Tuning a minibinder against a bacterial YtoQ family protein

The target is a bacterial protein of the YtoQ family, or possibly one domain of it. Its site consists of a helix, a neighbouring strand and the loops around them. The binder is a 92-residue minibinder. All structures and binding outcomes here are inferred by computation, and none has been measured.

Target sequence: MSLKLYLSGEIHTDWREQIIKGAAGLDVHFSGPVTDHEASDDCGVAIMGAEEDKFWHDHKGAKLNAIRTRKAISNADIVVVRFGDKYKQWNAAFDAGYASALGKSLIIMHGADHQHALKEVDAAALAVVETPNEVIRILTYVLDGKL

Starting binder: GEHSLITEYDGYLYLLIVDTDENILTVYVGNGKEIKIKLTKEKTDLLVKMFKVAKSEDPKDTLDGEATVSNKDYIIKLLMKGNNFYMKIEKQ

Computed backbone of the complex, before any changes:
């Protein structure tokens, strides 16, 4: 059985690399946000023509990334959302809510310090973990399908 | 040492790792598979520069460059344009 995981949330640490590398022996595929919206704009920039000021350019990229994110979450079996330690993760909470509303299997990852602030988000999740290794253990259990 | 980058191709994420001691590119492609490609020193050095620029949060860090690398089963095309990194994988 092949699983599709969407990896949402914090972008300032290597947690996605740890998951992808740790899952190397597992029948899983990953999707996630594009690090730079220009990858999502490579065809769109040519279509839109003359570049607007920096403010409007950022908004166009954000709208195209939102379309890709909604499609990727809709296609996922499992959505993992990591809330980082340094910055508020408003877009991560939005993605978690969207995945929850679609009935996706939601895994929330955050440090213990965020336990109180994220208690309502955690309540929507099938699992709450602190580390990428815990995600690998969940995937291994799910893919084995038995006790 | 190892230098890593996550990139997107055809809707999926791939993890690329360059080992500068062994001059090897490893690509984790999913389904329990990985691709290993032996690199020249020149391509190793170029890919490390590409990965660093791609990961940099400084918009002034840019690089234009390309590399094509292969093994028996795969051709991988890598492109750095400005601060964006692109990859294409072709089976052979």
């Amino acid at each position: 059985m092949s699983l599709k995981l969407y990896l949402s949330g914090e972008i300032h640490t290597d947690w996605r690399e740890q998951i992808i590398k740790g899952a190397a022996g597992l029948d899983v595929h990953f999707s996630g946000p594009v690090t730079d919206h220009e990858a999502s704009d490579d065809c769109g920039v040519a279509i839109m023509g003359a570049e607007e000021d920096k403010f409007w350019h950022d908004h166009k990229g954000a709208k195209l990334n939102a379309i890709r994110t909604r499609k990727a979450i809709s296609n996922a079996d499992i959505v993992v959302v990591r809330f980082g330690d340094k910055y508020k993760q408003w877009n991560a909470a939005f993605d978690a809510g969207y995945a929850s509303a679609l009935g996706k299997s939601l895994i929330i990852m955050h440090g213990a310090d965020h336990q109180h602030a994220l208690k309502e988000v955690d309540a929507a999740a099938l699992a709450v973990v602190e580390t990428p290794n815990e995600v690998i253990r969940i995937l291994t259990y799910v893919l084995d399908g038995k006790l | 040492g190892e230098h890593s980058l996550i990139t997107e191709y055809d809707g999926y994420l791939y993890l690329l790792i360059v080992d500068t001691d062994e001059n090897i590119l490893t690509v984790y492609v999913g389904n329990g598979k990985e691709i290993k490609i032996k690199l020249t020193k020149e391509k190793t050095d170029l890919l490390v520069k590409m990965f660093k620029v791609a990961k940099s949060e400084d918009p002034k860090d840019t690089l234009d460059g390309e590399a094509t690398v292969s093994n028996k089963d795969y051709i991988i095309k890598l492109l750095m344009k400005g601060n964006n990194f692109y990859m294409k994988i072709e089976k052979q």

At the start, binder L13, N31 and G32 form backbone hydrogen bonds with target F30, V28 and L26, respectively, while binder Y12 rests against target H29. Binder I6, L15, I17 and Y28 cover the target's helical face, which presents R16, E17, I20 and K21, and the adjacent A24. Binder E2 forms a salt bridge with target K21, and binder S4 and K55 engage target E17.

Substitutions always refer to the binder. Each round modifies the incumbent, the best design so far, and is judged against it.

The first round makes Y28F. All told, the variant is predicted to bind no differently, and the starting design remains the incumbent. Either ring, on the binder's third strand, lies against target K21 and A24, so the tyrosine hydroxyl appears dispensable.

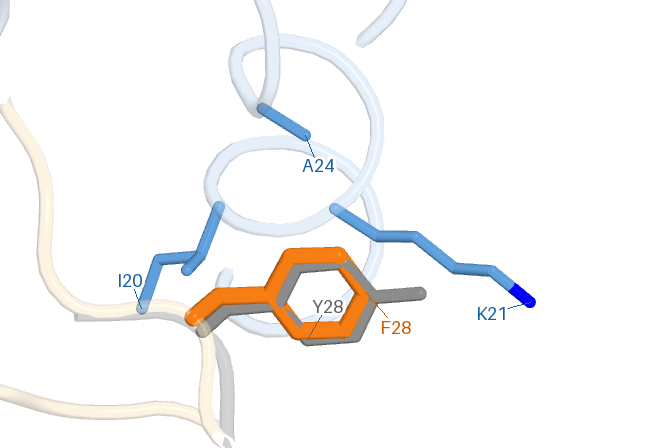
Y28F with target I20, K21 and A24; in close-ups the old side chain is gray, the new one orange and target residues blue. Only one of the repeated predictions is pictured each time, with dashes for its possible hydrogen bonds; the text follows the consensus of the predictions, so the two can differ.

Next comes E2D, which by the model's reckoning binds as well as the incumbent and is not kept. Aspartate, one carbon shorter, loses the first strand's salt bridge to target K21. Exposed charge pairs often contribute little, because water solvates the separated charges well.

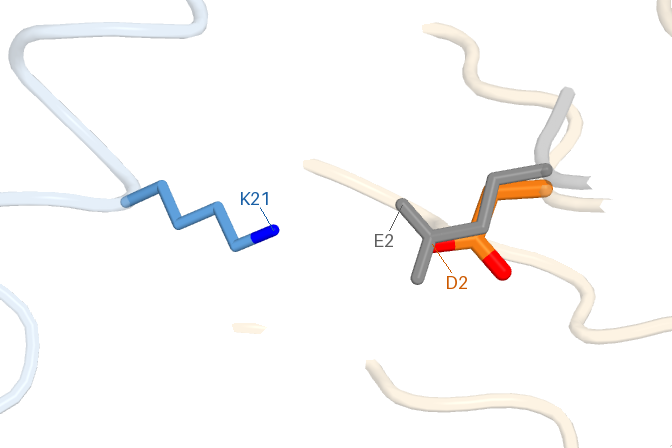
E2D with target K21.

For K33F, the predicted strength of binding shrinks, and the substitution is dropped. Lysine and phenylalanine alike only graze target A24 from the fourth strand, so the ring gains no foothold. Binder L13 also loses touch with target G32, but these contacts do not clearly explain the decline.

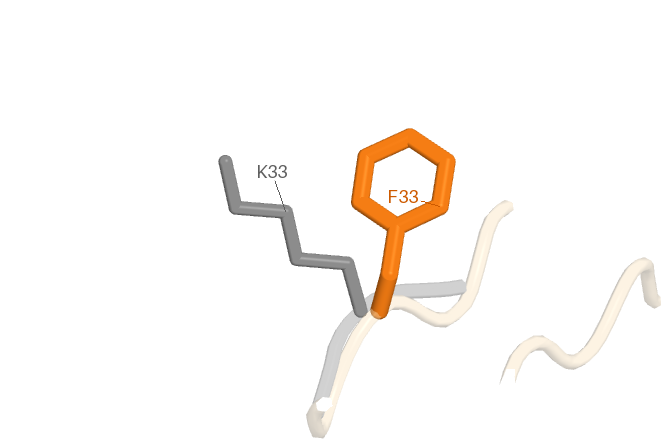
K33F, with no target residue close enough to draw.

With K60D, predicted affinity is unaltered, and the incumbent stays. Neither residue holds a contact with the target, which probably explains why this loop position tolerates a charge reversal.

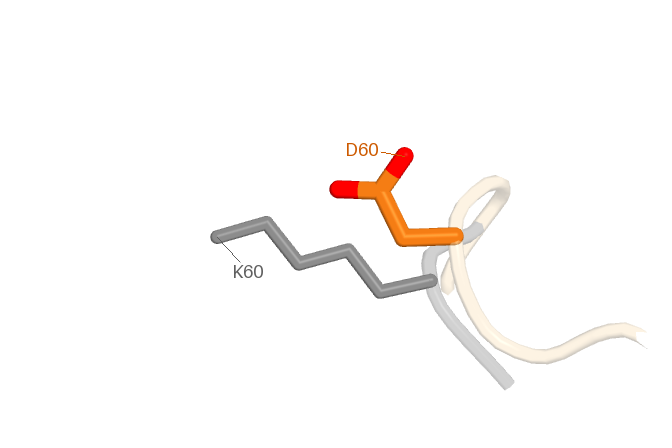
K60D, with no target residue in range.

The following round tries N31G. Overall, this variant is predicted to bind more strongly, and it becomes the incumbent. The loop asparagine rests against target H29 and hydrogen-bonds to it. Glycine gives up both interactions but keeps the backbone hydrogen bond to target V28. Because glycine can adopt backbone angles that are costly for other residues, it may let the loop settle against the target with less strain.

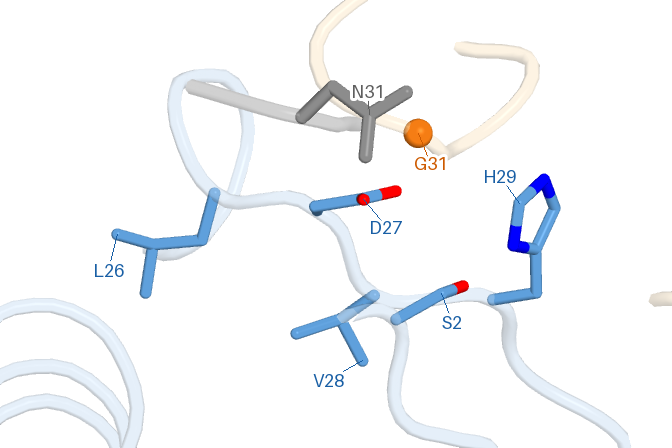
N31G with target S2, L26, D27, V28 and H29.

V29T is, in the model's estimate, as good a binder as the incumbent, and is set aside. Both side chains only brush target H29 from the third strand. Threonine has nearly the shape of valine, and its added polarity seems immaterial at so light a contact.

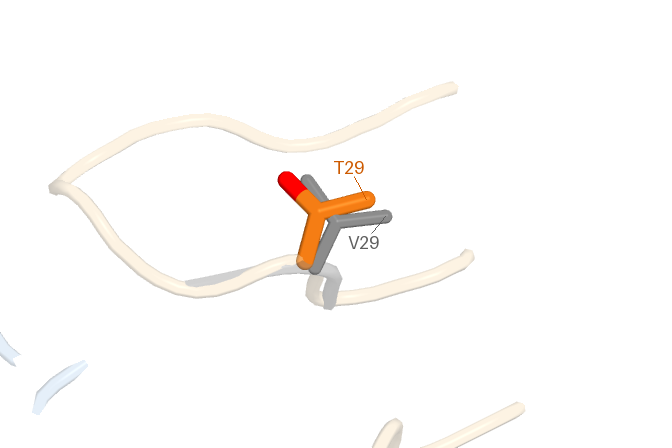
V29T, with no target residue near enough to show.

For F51L, the computed strength of binding persists, so nothing is carried forward. Neither side chain on the binder's first helix engages the target, and the smaller hydrophobic residue is apparently accommodated.

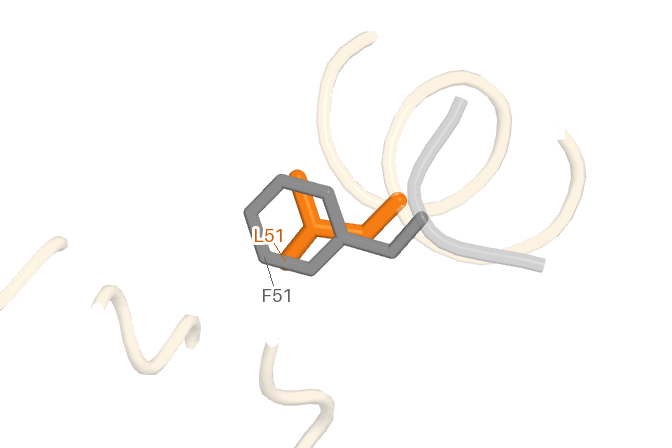
F51L, without any target residue in drawing range.

With I6R, predicted affinity is compromised, and the incumbent stands. Isoleucine on the first strand nestles against target R16, E17 and I20. Arginine still reaches these residues and forms a salt bridge with E17, but it brings its positive charge close to R16. The binder repositions, and its S4 and K55 lose their links to E17. Repulsion and the displacement of existing partners plausibly outweigh the new bridge.

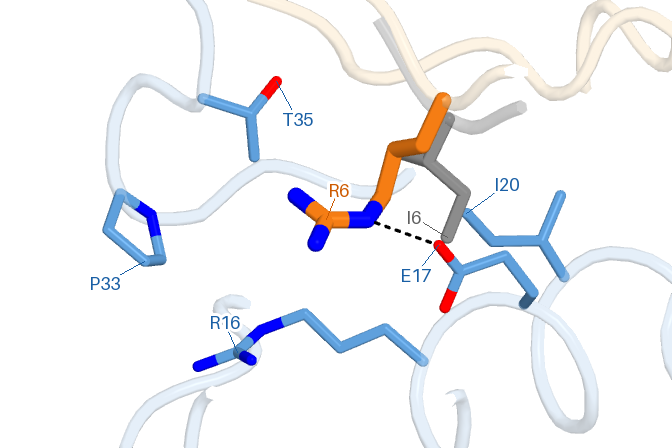
I6R with target R16, E17, I20, P33 and T35.

The next round combines G31V+E57Q+A67W+N83Q. On balance, the variant is predicted to bind more weakly and is discarded. V31 keeps the backbone bond to target V28 and restores contact with target H29. Q57 loses a loop hydrogen bond to target H12, Q83 loses a faint contact with target H37, and position 67 stays off the interface. The salt bridges from binder E2 and K55 also disappear. The result fits a preference for glycine at 31, but no single substitution can be blamed.

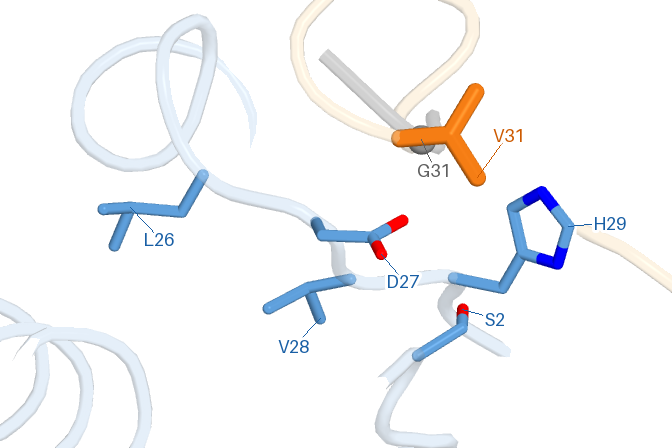
G31V with target S2, L26, D27, V28 and H29.

E34T is, by the model's reckoning, a stronger binder than the incumbent and takes its place. Glutamate on the fourth strand has no lasting contact with the target, whereas threonine just reaches target A24. That touch hardly explains the gain. Threonine favors strand conformations, so it may steady this part of the binder, and removing a charge could also help.

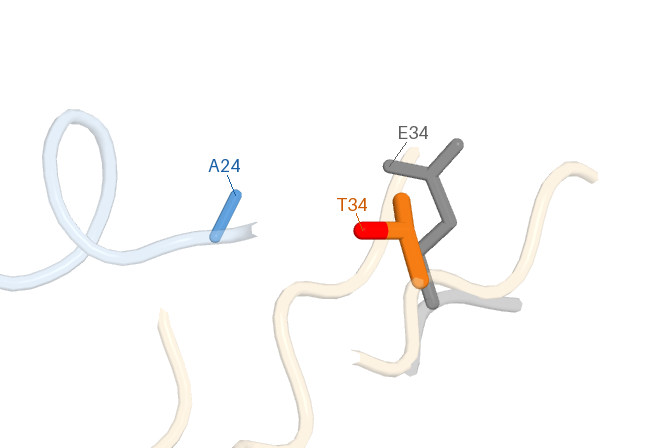
E34T with target A24.

For Y14H+I17V+L79I+E90K, the predicted strength of binding grows, and all four substitutions enter the incumbent. Positions 14, 79 and 90 lie on strands and engage the target neither before nor after. On the second strand, shortening I17 to valine removes its contact with target K21. Meanwhile binder L13 gains target I20 and leaves target G32. A snugger hydrophobic fit is one possible reason, but the credit belongs to the set as a whole.

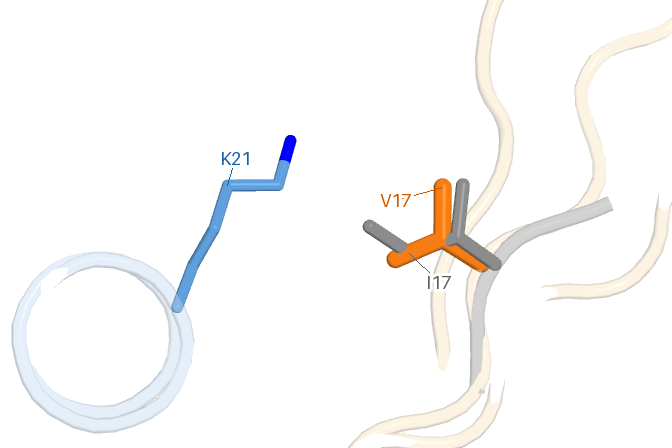
I17V with target K21.

With N84T, computed affinity is unaltered, and the substitution is not retained. The asparagine on the seventh strand has no stable partner on the target, while threonine leans against target D36 and hydrogen-bonds to it. Binder E8 also pairs with target R68. These peripheral polar contacts may only just repay the cost of displacing water.

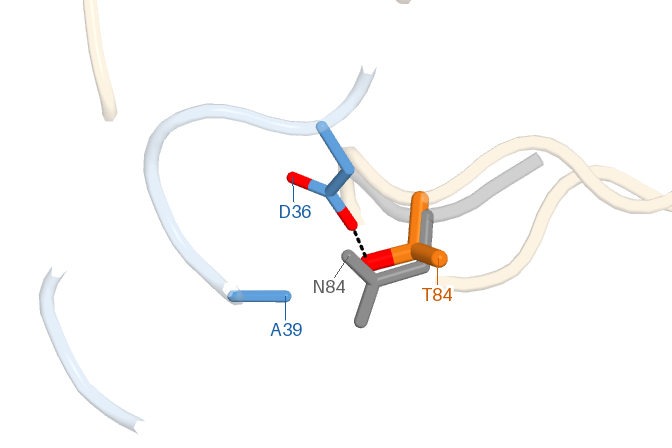
N84T with target D36 and A39.

Then comes L15K. All told, this variant is predicted to bind far more weakly and is rejected. Leucine on the second strand fits against target I20 and the flanking E17 and K21. Lysine still touches E17 and I20 and forms a salt bridge with E17, but it loses K21, as does binder E2. Since E2D sheds that bridge harmlessly, the likelier cause is a charge placed on a hydrophobic patch, close to the positive K21.

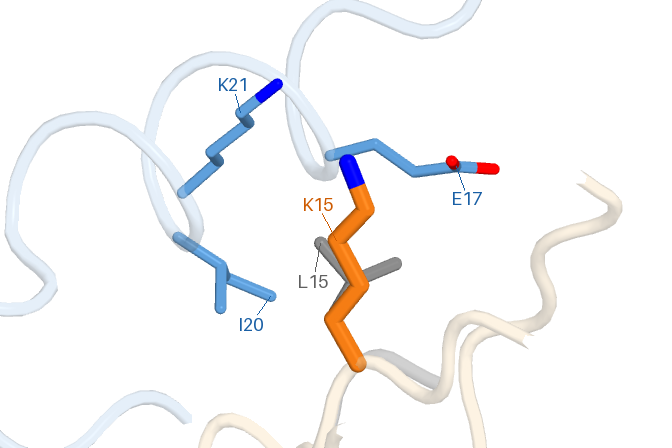
L15K with target E17, I20 and K21.

E2S, as the model sees it, matches the incumbent, which stays. Serine cannot maintain the salt bridge to target K21. Elsewhere, binder E8 pairs with target R68, and binder N84 meets target E38 and hydrogen-bonds to its backbone. These might compensate, but together with E2D the result suggests that the bridge is optional.

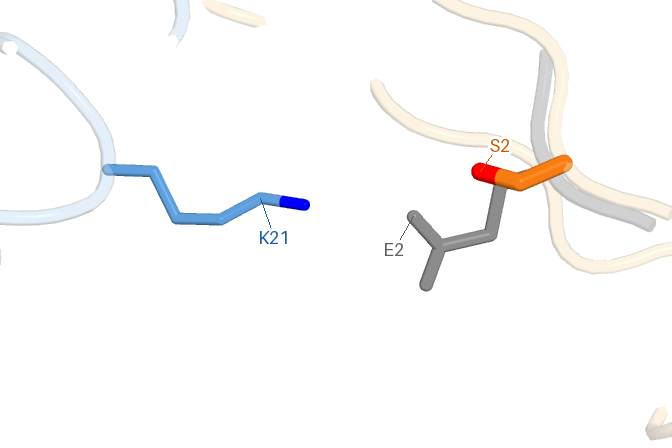
E2S with target K21.

For P59S, the modelled strength of binding holds steady, and proline is kept. Neither residue in this loop keeps contact with the target. The bridge from binder E8 to target R68 appears again, still without an evident benefit.

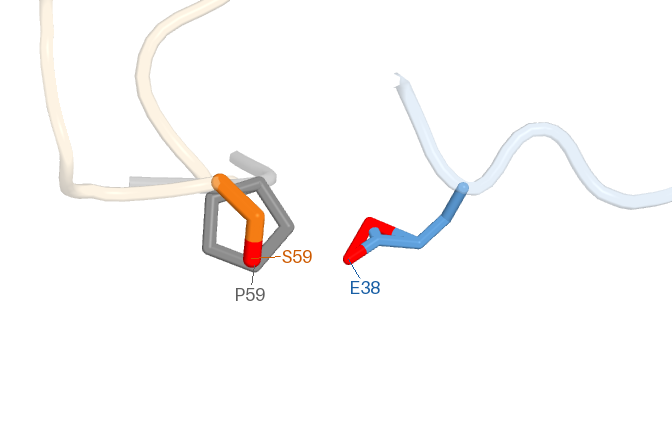
P59S with target E38.

With I6M+L13R+L15I+E57H, predicted affinity is severely compromised, and the incumbent remains. M6 keeps target R16 and gains a hydrogen bond involving backbone with target H37, but loses target E17 and I20. On the second strand, R13 preserves leucine's contacts with target F30 and S31, including the backbone bond, yet also abandons I20. Instead it hydrogen-bonds to the backbone of target G32 and P33 and forms a salt bridge with target E38.

In the same variant, I15 retains leucine's partners, and H57 trades a light touch on target H12 for one on target D36. The binder sits differently, and its E2 parts from target K21. Uncovering I20 is a plausible cause of the decline, though the substitutions' effects cannot be separated.

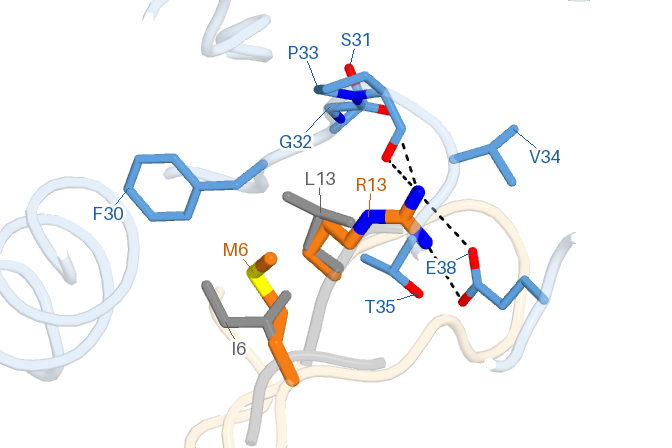
L13R and I6M with target F30, S31, G32, P33, V34, T35 and E38.

Another round makes D58N. Overall, the variant is expected to bind no differently and is not adopted. Neither the acid nor the amide engages the target from this loop, so the lost charge seems to go unnoticed.

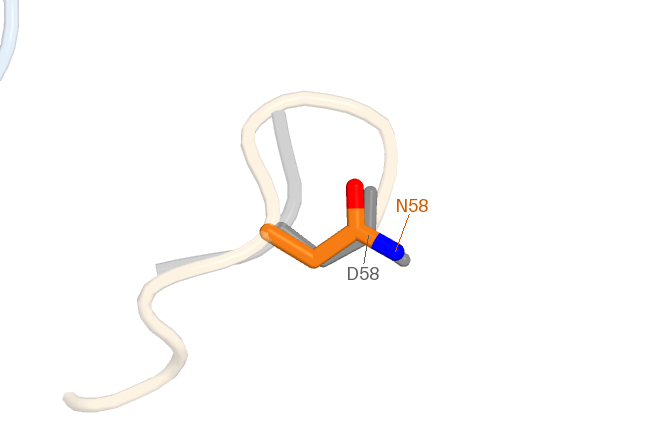
D58N, with no target residue close enough to appear.

N83D is, by the model's reckoning, level with the incumbent, which again stays. Neither side chain at this loop position holds on to the target, and adding a negative charge has no evident effect.

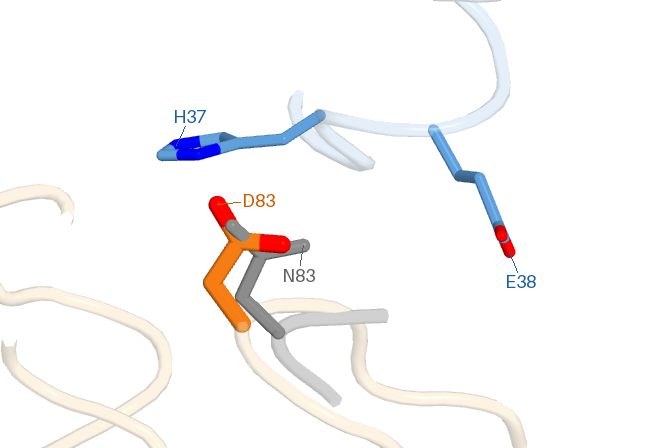
N83D with target H37 and E38.

The best design overall therefore carries Y14H+I17V+N31G+E34T+L79I+E90K. It is predicted to bind far more strongly than the starting design, and its interface is modelled with confidence.

Final binder: GEHSLITEYDGYLHLLVVDTDENILTVYVGGGKTIKIKLTKEKTDLLVKMFKVAKSEDPKDTLDGEATVSNKDYIIKLIMKGNNFYMKIKKQ

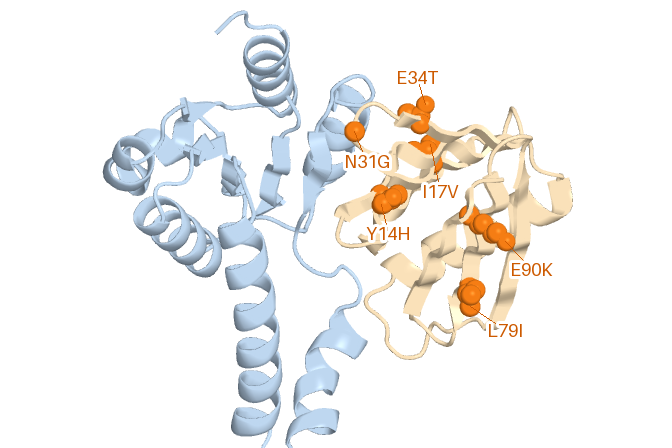
The final complex, with the target pale blue, the binder pale orange and side chains that differ from the start as orange spheres.

The predictions favor a binder that joins backbone pairing to hydrophobic coverage. Binder L13, G31 and G32 hydrogen-bond through their backbones to target F30, V28 and L26, with glycine preferred at 31. Binder I6, L13 and L15 gather around target I20, and aliphatic side chains appear to suit all three positions, although 13 is never varied alone. Tyrosine or phenylalanine serves at binder position 28, against target K21 and A24, and threonine is favored over glutamate at 34. Binder Y12 against target H29, and S4 and K55 beside target E17, remain in the interface but are not tested directly.

The predictions argue against positive charges at binder positions 6 and 15, even when they pair with target E17, and against phenylalanine at 33. They are largely indifferent to the salt bridge from binder E2 and to added polar contacts at the rim. Above all, they favor keeping target I20 covered by nonpolar side chains while the backbone hydrogen bonds stay in place.